# Side-chain swaps in a minibinder for a MarR family regulator

The target is a MarR family winged helix-turn-helix transcriptional regulator from Burkholderiales.

Target sequence: MNDQAGSGHIDLRDQPGHLIRRAHQIAIAVFHHHLGREVTPIQYAVLRILQDSPGIDQVTLARQAALDTSTTADIAARLDAKGWIERQVLARGQRSLRLTPQGAAILAELVPAIRSVQAELLGRLADDEQAELLRLLRKFAGEDAAADE

Starting minibinder: SSLSPSEKAEIDALYEAIKTLLAILMINTWHEYKEVGGKGPEGERLERQYQELQRAYRAAQERQKAFRQ

This is the structural model for those sequences.
Amino acid sequence: MNDQAGSGHIDLRDQPGHLIRRAHQIAIAVFHHHLGREVTPIQYAVLRILQDSPGIDQVTLARQAALDTSTTADIAARLDAKGWIERQVLARGQRSLRLTPQGAAILAELVPAIRSVQAELLGRLADDEQAELLRLLRKFAGEDAAADE
Amino acid sequence: SSLSPSEKAEIDALYEAIKTLLAILMINTWHEYKEVGGKGPEGERLERQYQELQRAYRAAQERQKAFRQ
Repeated sequence: MNDQAGSGHIDLRDQPGHLIRRAHQIAIAVFHHHLGREVTPIQYAVLRILQDSPGIDQVTLARQAALDTSTTADIAARLDAKGWIERQVLARGQRSLRLTPQGAAILAELVPAIRSVQAELLGRLADDEQAELLRLLRKFAGEDAAADE
Repeated sequence: SSLSPSEKAEIDALYEAIKTLLAILMINTWHEYKEVGGKGPEGERLERQYQELQRAYRAAQERQKAFRQ
């Protein structure tokens, strides 16, 4: 008999891929509960960077957000379409990015909510467990543990 | 062994899930970095952690692109 009485089927809840999808669903649900459904985590990260560094160009934004240039352009276009950022083509084709007043107002409502996301999502784990989670996610993504830290 | 269309979609969704989790962790690390003013030993640790998360995100993105080909 397999590990399950009478069924013969593998319980999908025990497979690593299923567990990763469940963790993602929980993380997104916690994020939406506190910040609403109008912003994704990456969109929030972009808005926050522009709050701290108004007027930076798209290449600098991509570097700070850890995104490639095409993904950054797509996100910037979506935030522009929402009226939350503006992009200006300056002399010599430079592009300057900044929050609009509406984007700044939305972000001001979201920033306090991030502390609640952090507490609810990571508060289930002790500090050493959070560090281990970060190490394992880096290992899964293909990063070697370059140091014994 | 070839993957069905639904199995391919599930693997792609796993890469999206990993990237989203890494993004949330980067948001948290950036928040902490700004709270300490980006200075001192704690600021240096948070900057290194942020850079490590950046590399992991890019690695996952590259693997996903290769998988889609």

Every structure and every effect on binding described here is a computed prediction, not a measurement.

## 1. Positions 14 and 56

With phenylalanine in place of the binder's Leu14 and glutamine in place of Ala56, predicted affinity decreases. In the starting design, Leu14 on the first helix rests against the target's Gly17, Ile20 and Arg21, while Ala56 on the second meets target Arg138. Both swaps add bulk and may crowd these sites, but the variant cannot be placed reliably. The starting design remains the current lead.

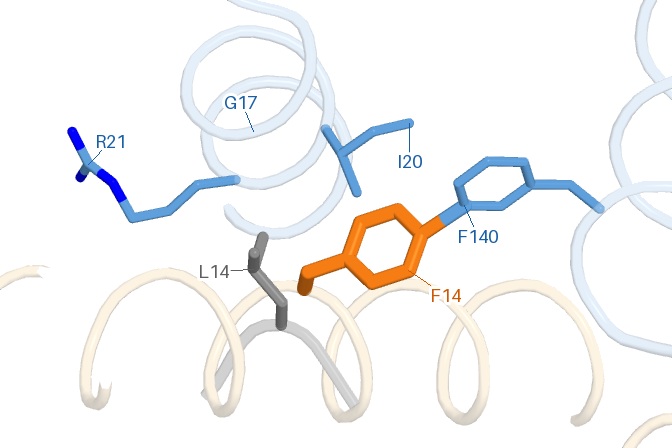
Phenylalanine in place of Leu14 near target Gly17, Ile20 and Arg21, with the old side chain gray, the new one orange and target residues blue. Dashes in these pictures mark polar contacts in a single prediction; the discussion ignores those that don't recur across predictions.

## 2. Positions 24 and 30

Tyrosine in place of the binder's Ile24 and histidine in place of Trp30 are predicted to be damaging. Ile24 fits against target Ala27 and Pro41, and Trp30 hydrogen-bonds to target Asp52. Tyrosine could be too long for the first site, or histidine too short for the second, though no dependable model emerges to tell us.

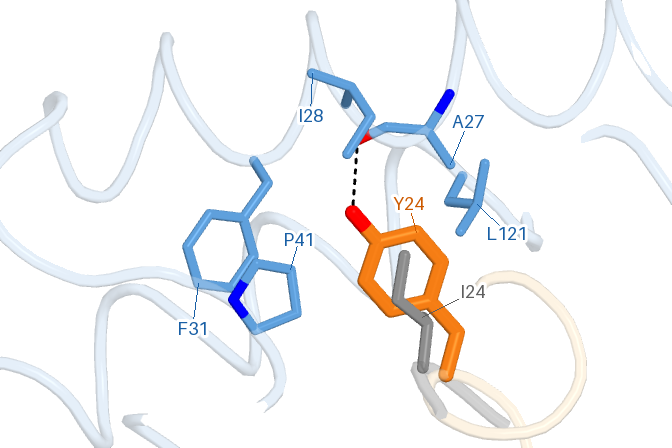
Tyrosine in place of Ile24, with target Ala27, Phe31 and Pro41.

## 3. Positions 17, 20 and 32

This variant puts histidine in place of the binder's Ala17, serine in place of Thr20 and aspartate in place of Glu32, and is predicted to diminish binding. Ala17 and Thr20 both lie against target His24, with Thr20 also touching target Ile28, while Glu32 hydrogen-bonds to target Gln118. Adding a ring and removing a methyl might spoil the fit around His24, but the new arrangement is uncertain.

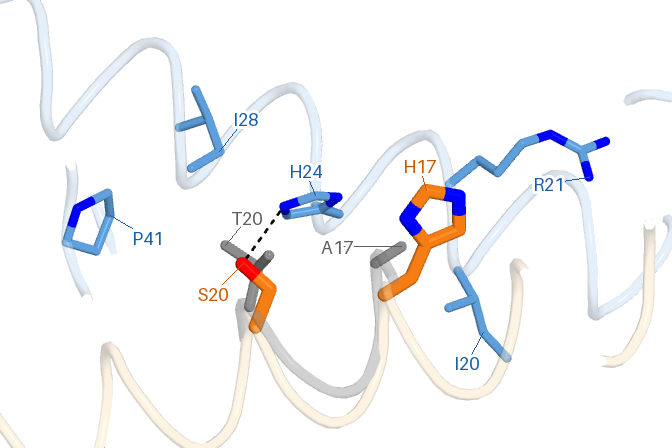
Histidine in place of Ala17 and serine in place of Thr20, near target His24 and Ile28.

## 4. Positions 14, 52 and 61

Predicted affinity decreases with valine in place of the binder's Leu14, isoleucine in place of Glu52 and lysine in place of Gln61. Valine has less reach toward target Ile20, and isoleucine removes an acid beside target Arg138. Gln61 only grazes target Asp68 and Thr71. With no trustworthy pose, the blame cannot be assigned.

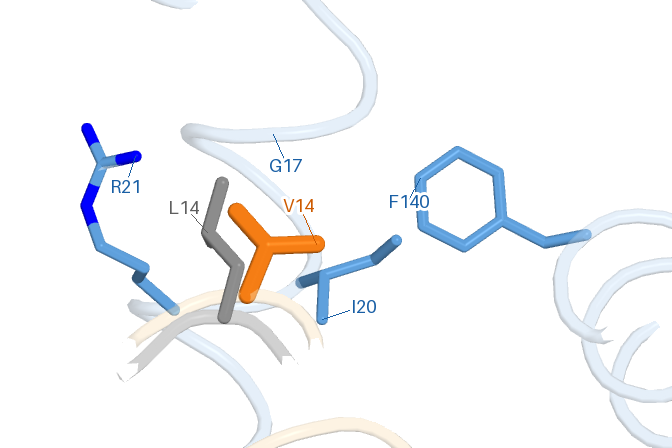
Valine in place of Leu14, with target Gly17, Ile20 and Arg21.

## 5. Positions 59 and 63

Valine in place of the binder's Ala59, together with phenylalanine in place of Arg63, is predicted to destabilize the complex. Ala59 touches target Ala141, and Arg63 hydrogen-bonds to the backbone of target Phe140. A phenyl ring cannot donate that bond, which is a plausible cost, although the variant's position is unresolved.

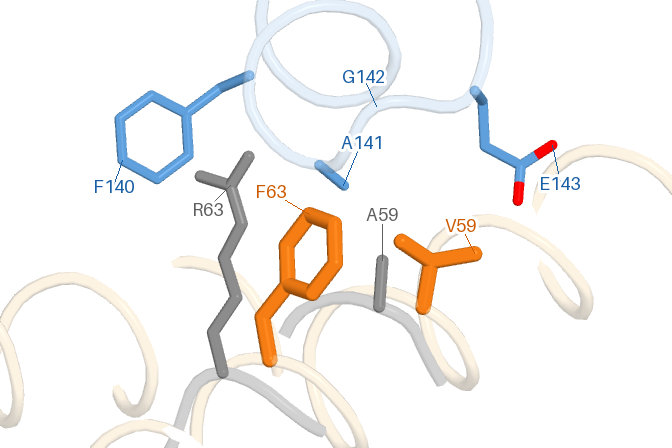
Phenylalanine in place of Arg63 and valine in place of Ala59, beside target Phe140 and Ala141.

## 6. Positions 24, 27 and 53

Here the binder takes lysine in place of Ile24, arginine in place of Ile27 and isoleucine in place of Leu53, a combination predicted to be damaging. Both original isoleucines meet target Pro41, and Ile27 extends to target Tyr44, Ala45 and Ile114. Leu53 covers target Leu134. No convincing complex forms, probably because burying positive charges on such a nonpolar surface is expensive.

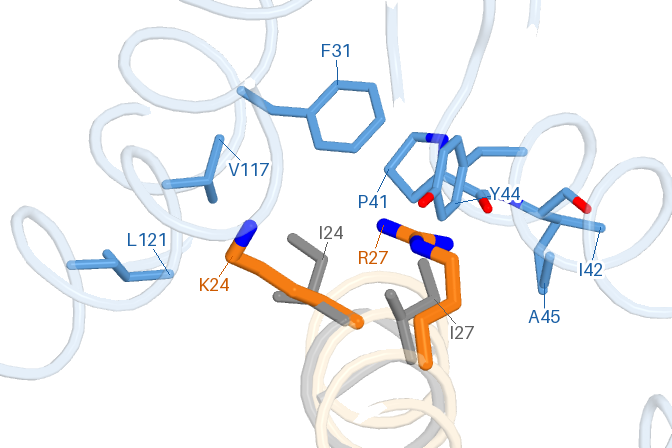
Lysine in place of Ile24 and arginine in place of Ile27, overlaid on the earlier pose near target Pro41, Tyr44 and Ala45.

## 7. Positions 18, 35 and 54

Histidine in place of the binder's Ile18, glutamine in place of Glu35 and lysine in place of Gln54 are predicted to diminish binding. The original residues supply, respectively, nonpolar contact with target Phe140, a salt bridge to target Arg115 and a hydrogen bond to the backbone of target Arg63. Each swap could disturb its interaction, and the model is too uncertain to separate them.

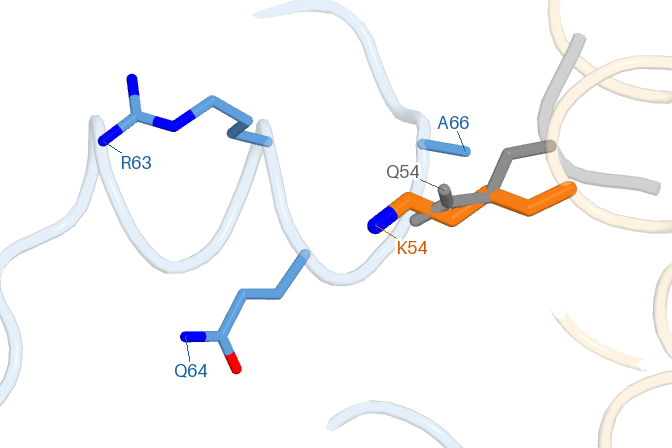
Lysine in place of Gln54, with target Arg63, Gln64 and Ala66.

## 8. Positions 32, 56 and 65

When the binder carries leucine in place of Glu32, glutamine in place of Ala56 and glutamate in place of Lys65, predicted affinity decreases. Leucine cannot keep the hydrogen bond to target Gln118, and glutamine again adds bulk by target Arg138. The clearest suspect is the charge reversal, since Lys65 pairs with target Asp68, but there is no firm pose to confirm this.

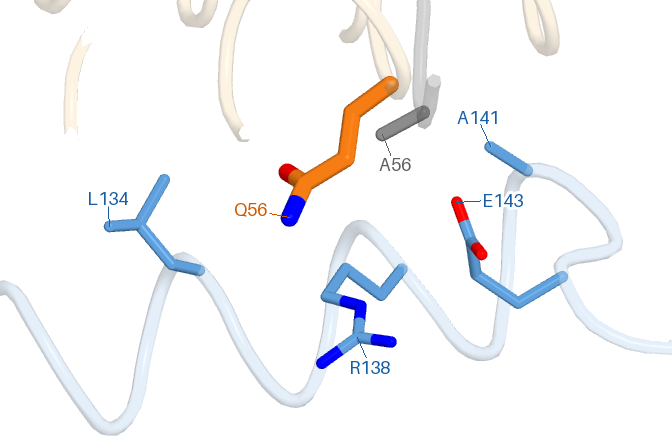
Glutamine in place of Ala56, among target Leu134, Arg138 and Ala141.

## 9. Positions 20 and 56

The pairing of tyrosine in place of the binder's Thr20 and lysine in place of Ala56 is predicted to destabilize the complex. A large ring replaces the compact residue against target His24 and Ile28, and a positive charge arrives beside target Arg138. Crowding and repulsion are reasonable guesses, as the binder finds no well-defined seat.

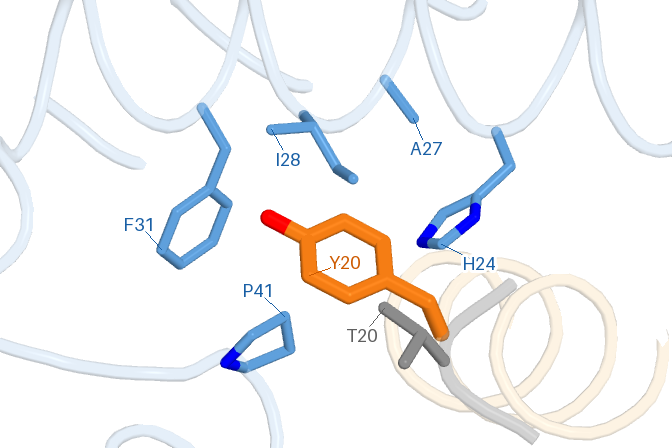
Tyrosine in place of Thr20, near target His24, Ala27 and Ile28.

## 10. Positions 21 and 31

Arginine in place of the binder's Leu21 and lysine in place of His31 are predicted to be damaging. Leu21 nestles against target Ala23 and His24, and His31 leans on target Arg115. The modelled placement is unreliable, but one swap would bury a charge and the other would bring like charges together.

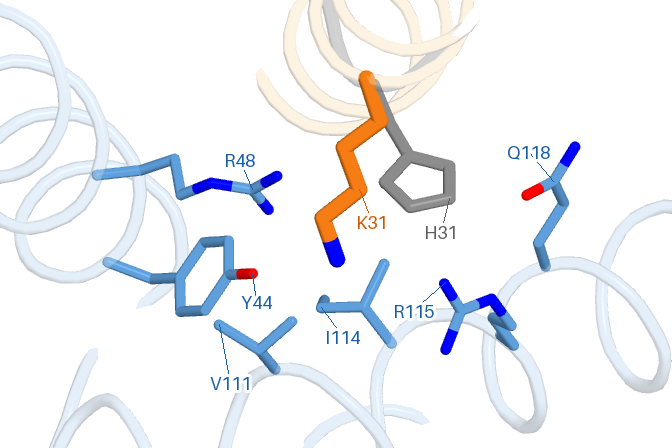
Lysine in place of His31, superimposed on the earlier pose with target Arg48, Ile114 and Arg115.

## 11. Positions 21, 23 and 59

Predicted affinity decreases for alanine in place of the binder's Leu21, glutamate in place of Ala23 and methionine in place of Ala59. Trimming Leu21 likely leaves a gap at target Ala23 and His24. Glutamate adds charge where the binder brushes target Ile42, and methionine adds length by target Ala141. None of the new contacts can be read with confidence.

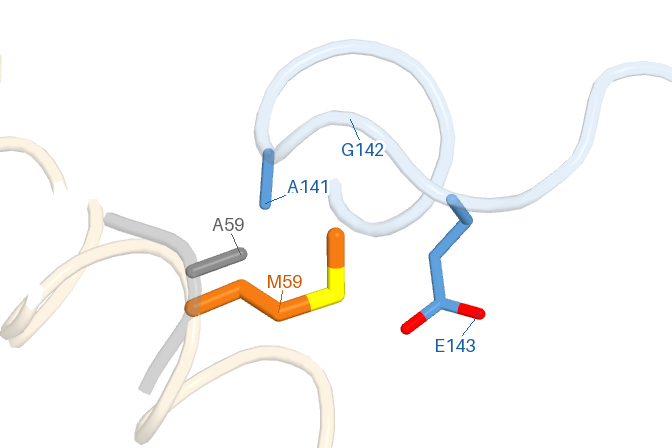
Methionine in place of Ala59, beside target Ala141, Gly142 and Glu143.

## 12. Positions 18, 21 and 63

A variant with leucine in place of the binder's Ile18, tyrosine in place of Leu21 and leucine in place of Arg63 is predicted to diminish binding. Near target Phe140, it reshapes the residue at 18 and removes the hydrogen-bond donor at 63. Tyrosine may also be too large beside target Ala23, though the binding mode stays unsettled.

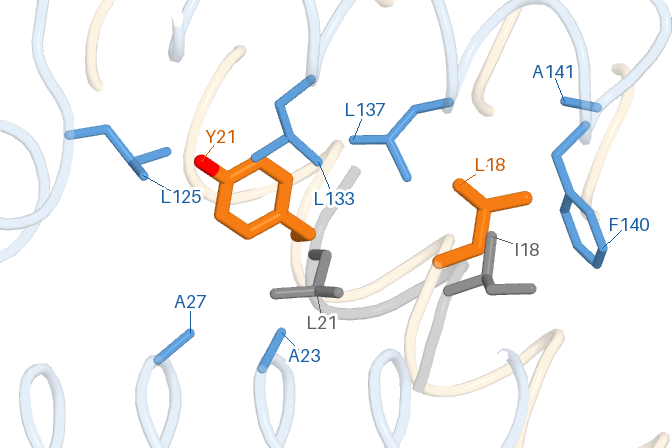
Tyrosine in place of Leu21 and leucine in place of Ile18, with target Ala23, Leu137 and Phe140.

## 13. Positions 52, 56 and 59

Glycine in place of the binder's Glu52, glutamine in place of Ala56 and arginine in place of Ala59 are predicted to destabilize the complex. All three sit on the second helix, facing target Arg138 and Ala141. Glycine gives up an acidic side chain and may loosen that helix. Again no credible pose appears, so the starting design is still the current lead.

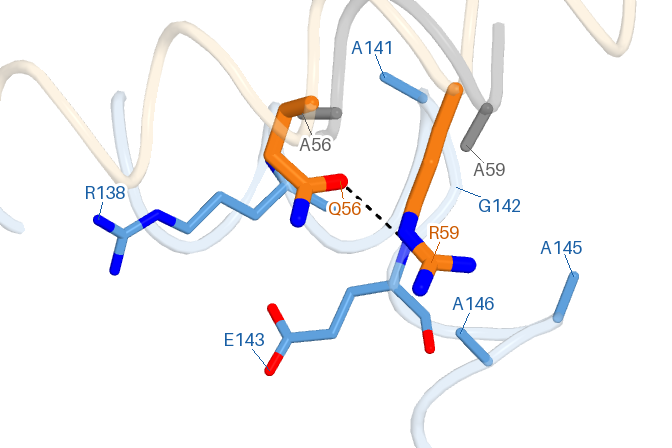
Glutamine in place of Ala56 and arginine in place of Ala59, near target Arg138, Ala141 and Glu143.

## 14. Positions 25, 28 and 55

With phenylalanine in place of the binder's Leu25, isoleucine in place of Asn28 and leucine in place of Arg55, predicted affinity increases greatly. Leu25 only skims target Leu122 and Leu137, whereas Phe25 presses against both and adds target Leu133 and Leu134. Ile28 loses the hydrogen bond to target Gln118 but keeps touching it and Leu122. Leu55 gives up a salt bridge to target Glu143 and gains no lasting contact.

Fuller burial of the target's leucine cluster probably outweighs the lost polar bonds, although no swap is tested alone. All three are carried forward as the current lead.

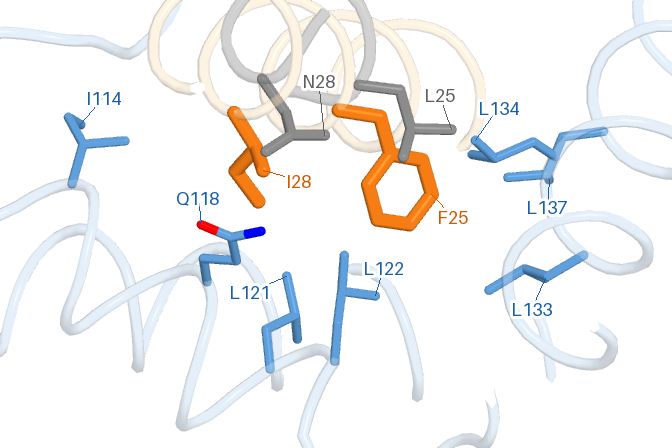
Phenylalanine in place of Leu25 and isoleucine in place of Asn28, with target Gln118, Leu122, Leu133, Leu134 and Leu137.

## 15. Positions 21, 57 and 60

Arginine in place of the binder's Leu21, phenylalanine in place of Tyr57 and lysine in place of Ala60 are predicted to be damaging. The binder adopts a different pose. Residue 21 leaves target Ala23, His24 and Leu137 for Leu19, and residue 57 leaves target Ile42, Ala66 and Leu67 for Glu129 and Glu132. Position 60 loses its backbone hydrogen bond to target Ala141. Arginine's charge may be unwelcome in the leucine's site, but the other swaps could contribute. The current lead is unchanged.

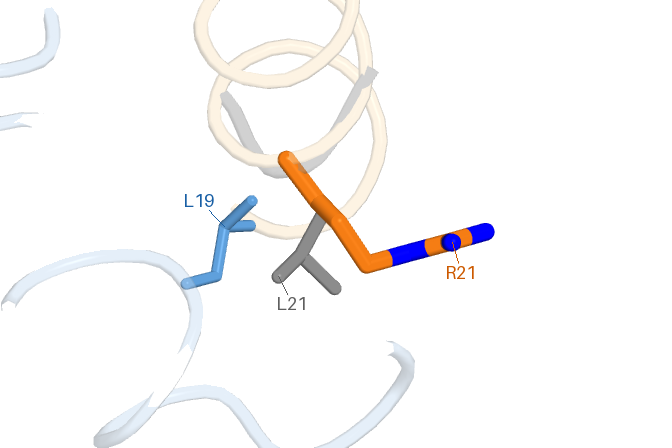
Arginine in place of Leu21 near target Leu19, with the old binder laid onto the new pose.

## 16. Positions 31 and 59

Tyrosine in place of the binder's His31 and isoleucine in place of Ala59 are predicted to boost binding. Tyr31 keeps histidine's contacts with target Val111 and Ile114 and extends to target Arg48 and Leu110, suggesting that the larger ring covers this patch better. Ile59 still touches target Gly142 and now reaches Glu143 too. The gain comes even though the binder's Trp30 and Lys34 lose their polar bonds to target Asp52. Both swaps join the current lead.

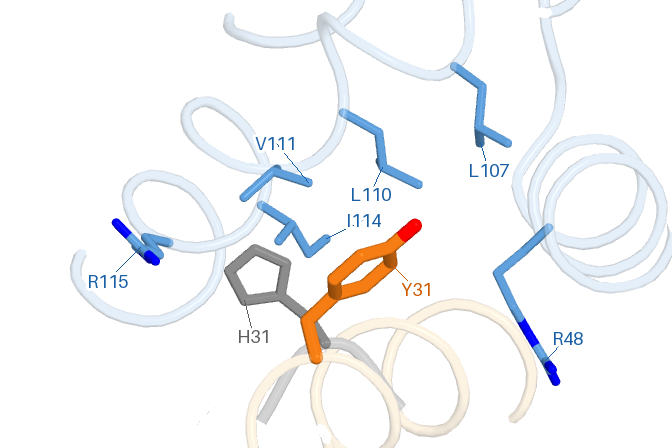
Tyrosine in place of His31, with target Arg48, Leu110, Val111 and Ile114.

## 17. Positions 23, 25 and 28

Predicted affinity decreases sharply with tryptophan in place of the binder's Ala23, leucine in place of Phe25 and phenylalanine in place of Ile28. Leu25 hardly reaches the leucine cluster that Phe25 fills. Trp23 leaves target Pro41 and spreads over target Ile42, Ala45, Ala65 and Leu67, while Phe28 leaves target Ile114 and meets Val117, Leu121 and Leu122.

The binder's Ile24 also loses target Phe31, and its Ile27 and Tyr31 lose target Leu110. The new rings may be wedging the first helix out of position. These swaps are dropped.

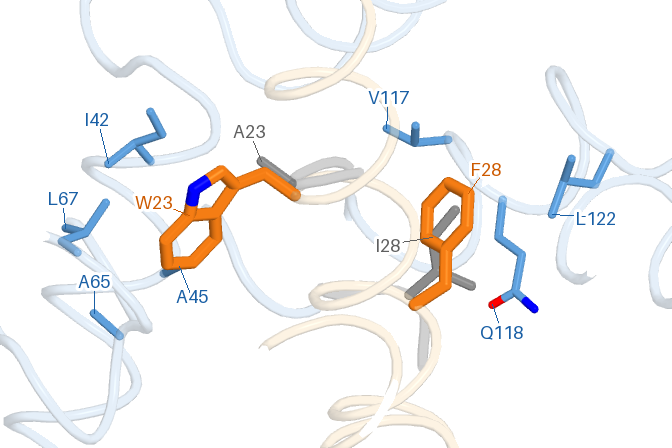
Phenylalanine in place of Ile28 and tryptophan in place of Ala23, with target Ile42, Leu67, Val117 and Leu122.

## 18. Positions 14 and 65

Asparagine in place of the binder's Leu14 and valine in place of Lys65 are predicted to diminish binding. Polar Asn14 abandons target Ile20 for Arg21. Val65 retains neither lysine's salt bridge to target Asp68 nor its hydrogen bond to target Thr71. Either loss could explain the result, and the current lead stands.

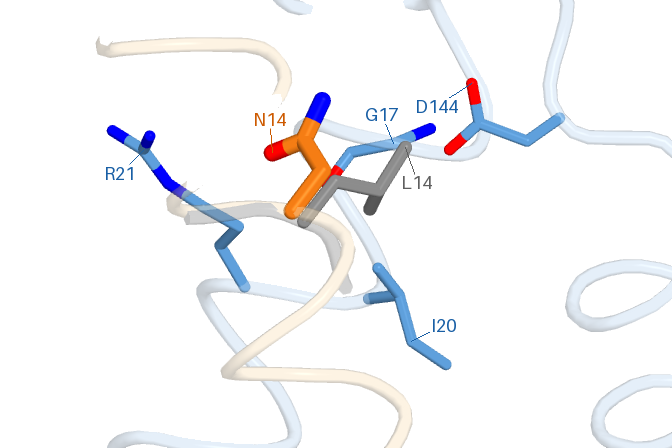
Asparagine in place of Leu14, with target Gly17, Ile20 and Arg21.

## 19. Positions 3, 32 and 61

Methionine in place of the binder's Leu3, alanine in place of Glu32 and asparagine in place of Gln61 are predicted to be advantageous. Position 3, in a loop, has no persistent target contact either way. Ala32 gives up the hydrogen bond to target Gln118, and the shorter Asn61 keeps the one to target Thr71 while packing less against it. These contacts do not explain the gain. All three swaps enter the current lead.

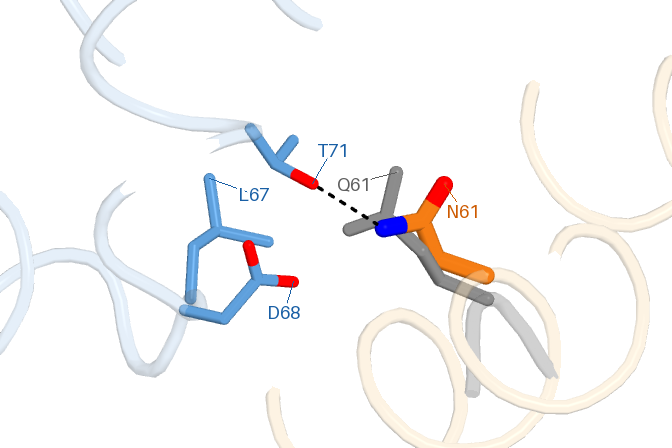
Asparagine in place of Gln61, near target Leu67, Asp68 and Thr71.

## What this target wants from a binder

The best design combines the swaps of variants 14, 16 and 19. It has a confidently modelled interface and far higher predicted affinity than the start.

Final minibinder: SSMSPSEKAEIDALYEAIKTLLAIFMIITWYAYKEVGGKGPEGERLERQYQELQLAYRIANERQKAFRQ

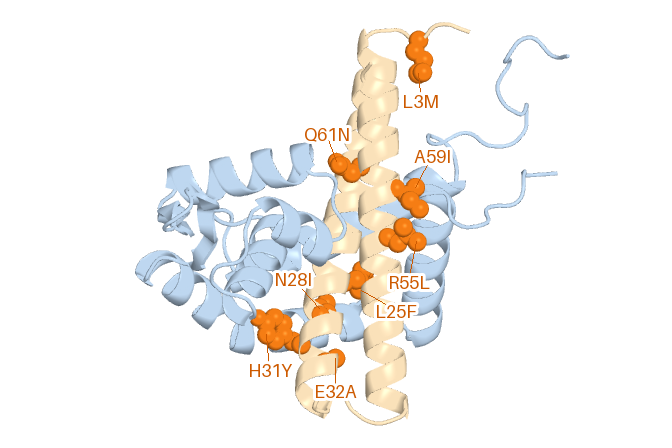
The final complex, with the target pale blue, the binder pale orange and side chains that differ from the start as orange spheres.

The predictions favor a largely nonpolar first helix, sized to each site. The binder's Phe25 covers target Leu133 and Leu134, Ile28 meets target Ile114 and Gln118, and Tyr31 spans target Arg48, Leu110, Val111 and Ile114. Aliphatic residues at binder positions 14, 18, 21, 24 and 27 line the target surface that includes Ile20, Ala23, Pro41, Leu137 and Phe140. Compact residues are retained at 17, 20, 23 and 56.

Around this core, the favored design matches charges: binder Glu10, Glu35 and Glu52 pair with target Arg21, Arg115 and Arg138, and binder Lys65 with target Asp68. Binder Arg63 and Asn61 hydrogen-bond to the target's Phe140 backbone and Thr71. The starting polar bonds to target Gln118, Asp52 and Glu143 appear dispensable.

The predictions argue against charges at binder positions 21, 24 and 27, removing Lys65's positive charge, and pairing large rings at 23 and 28 with a smaller residue at 25. Every variant combines several swaps, so these preferences for individual positions remain inferences.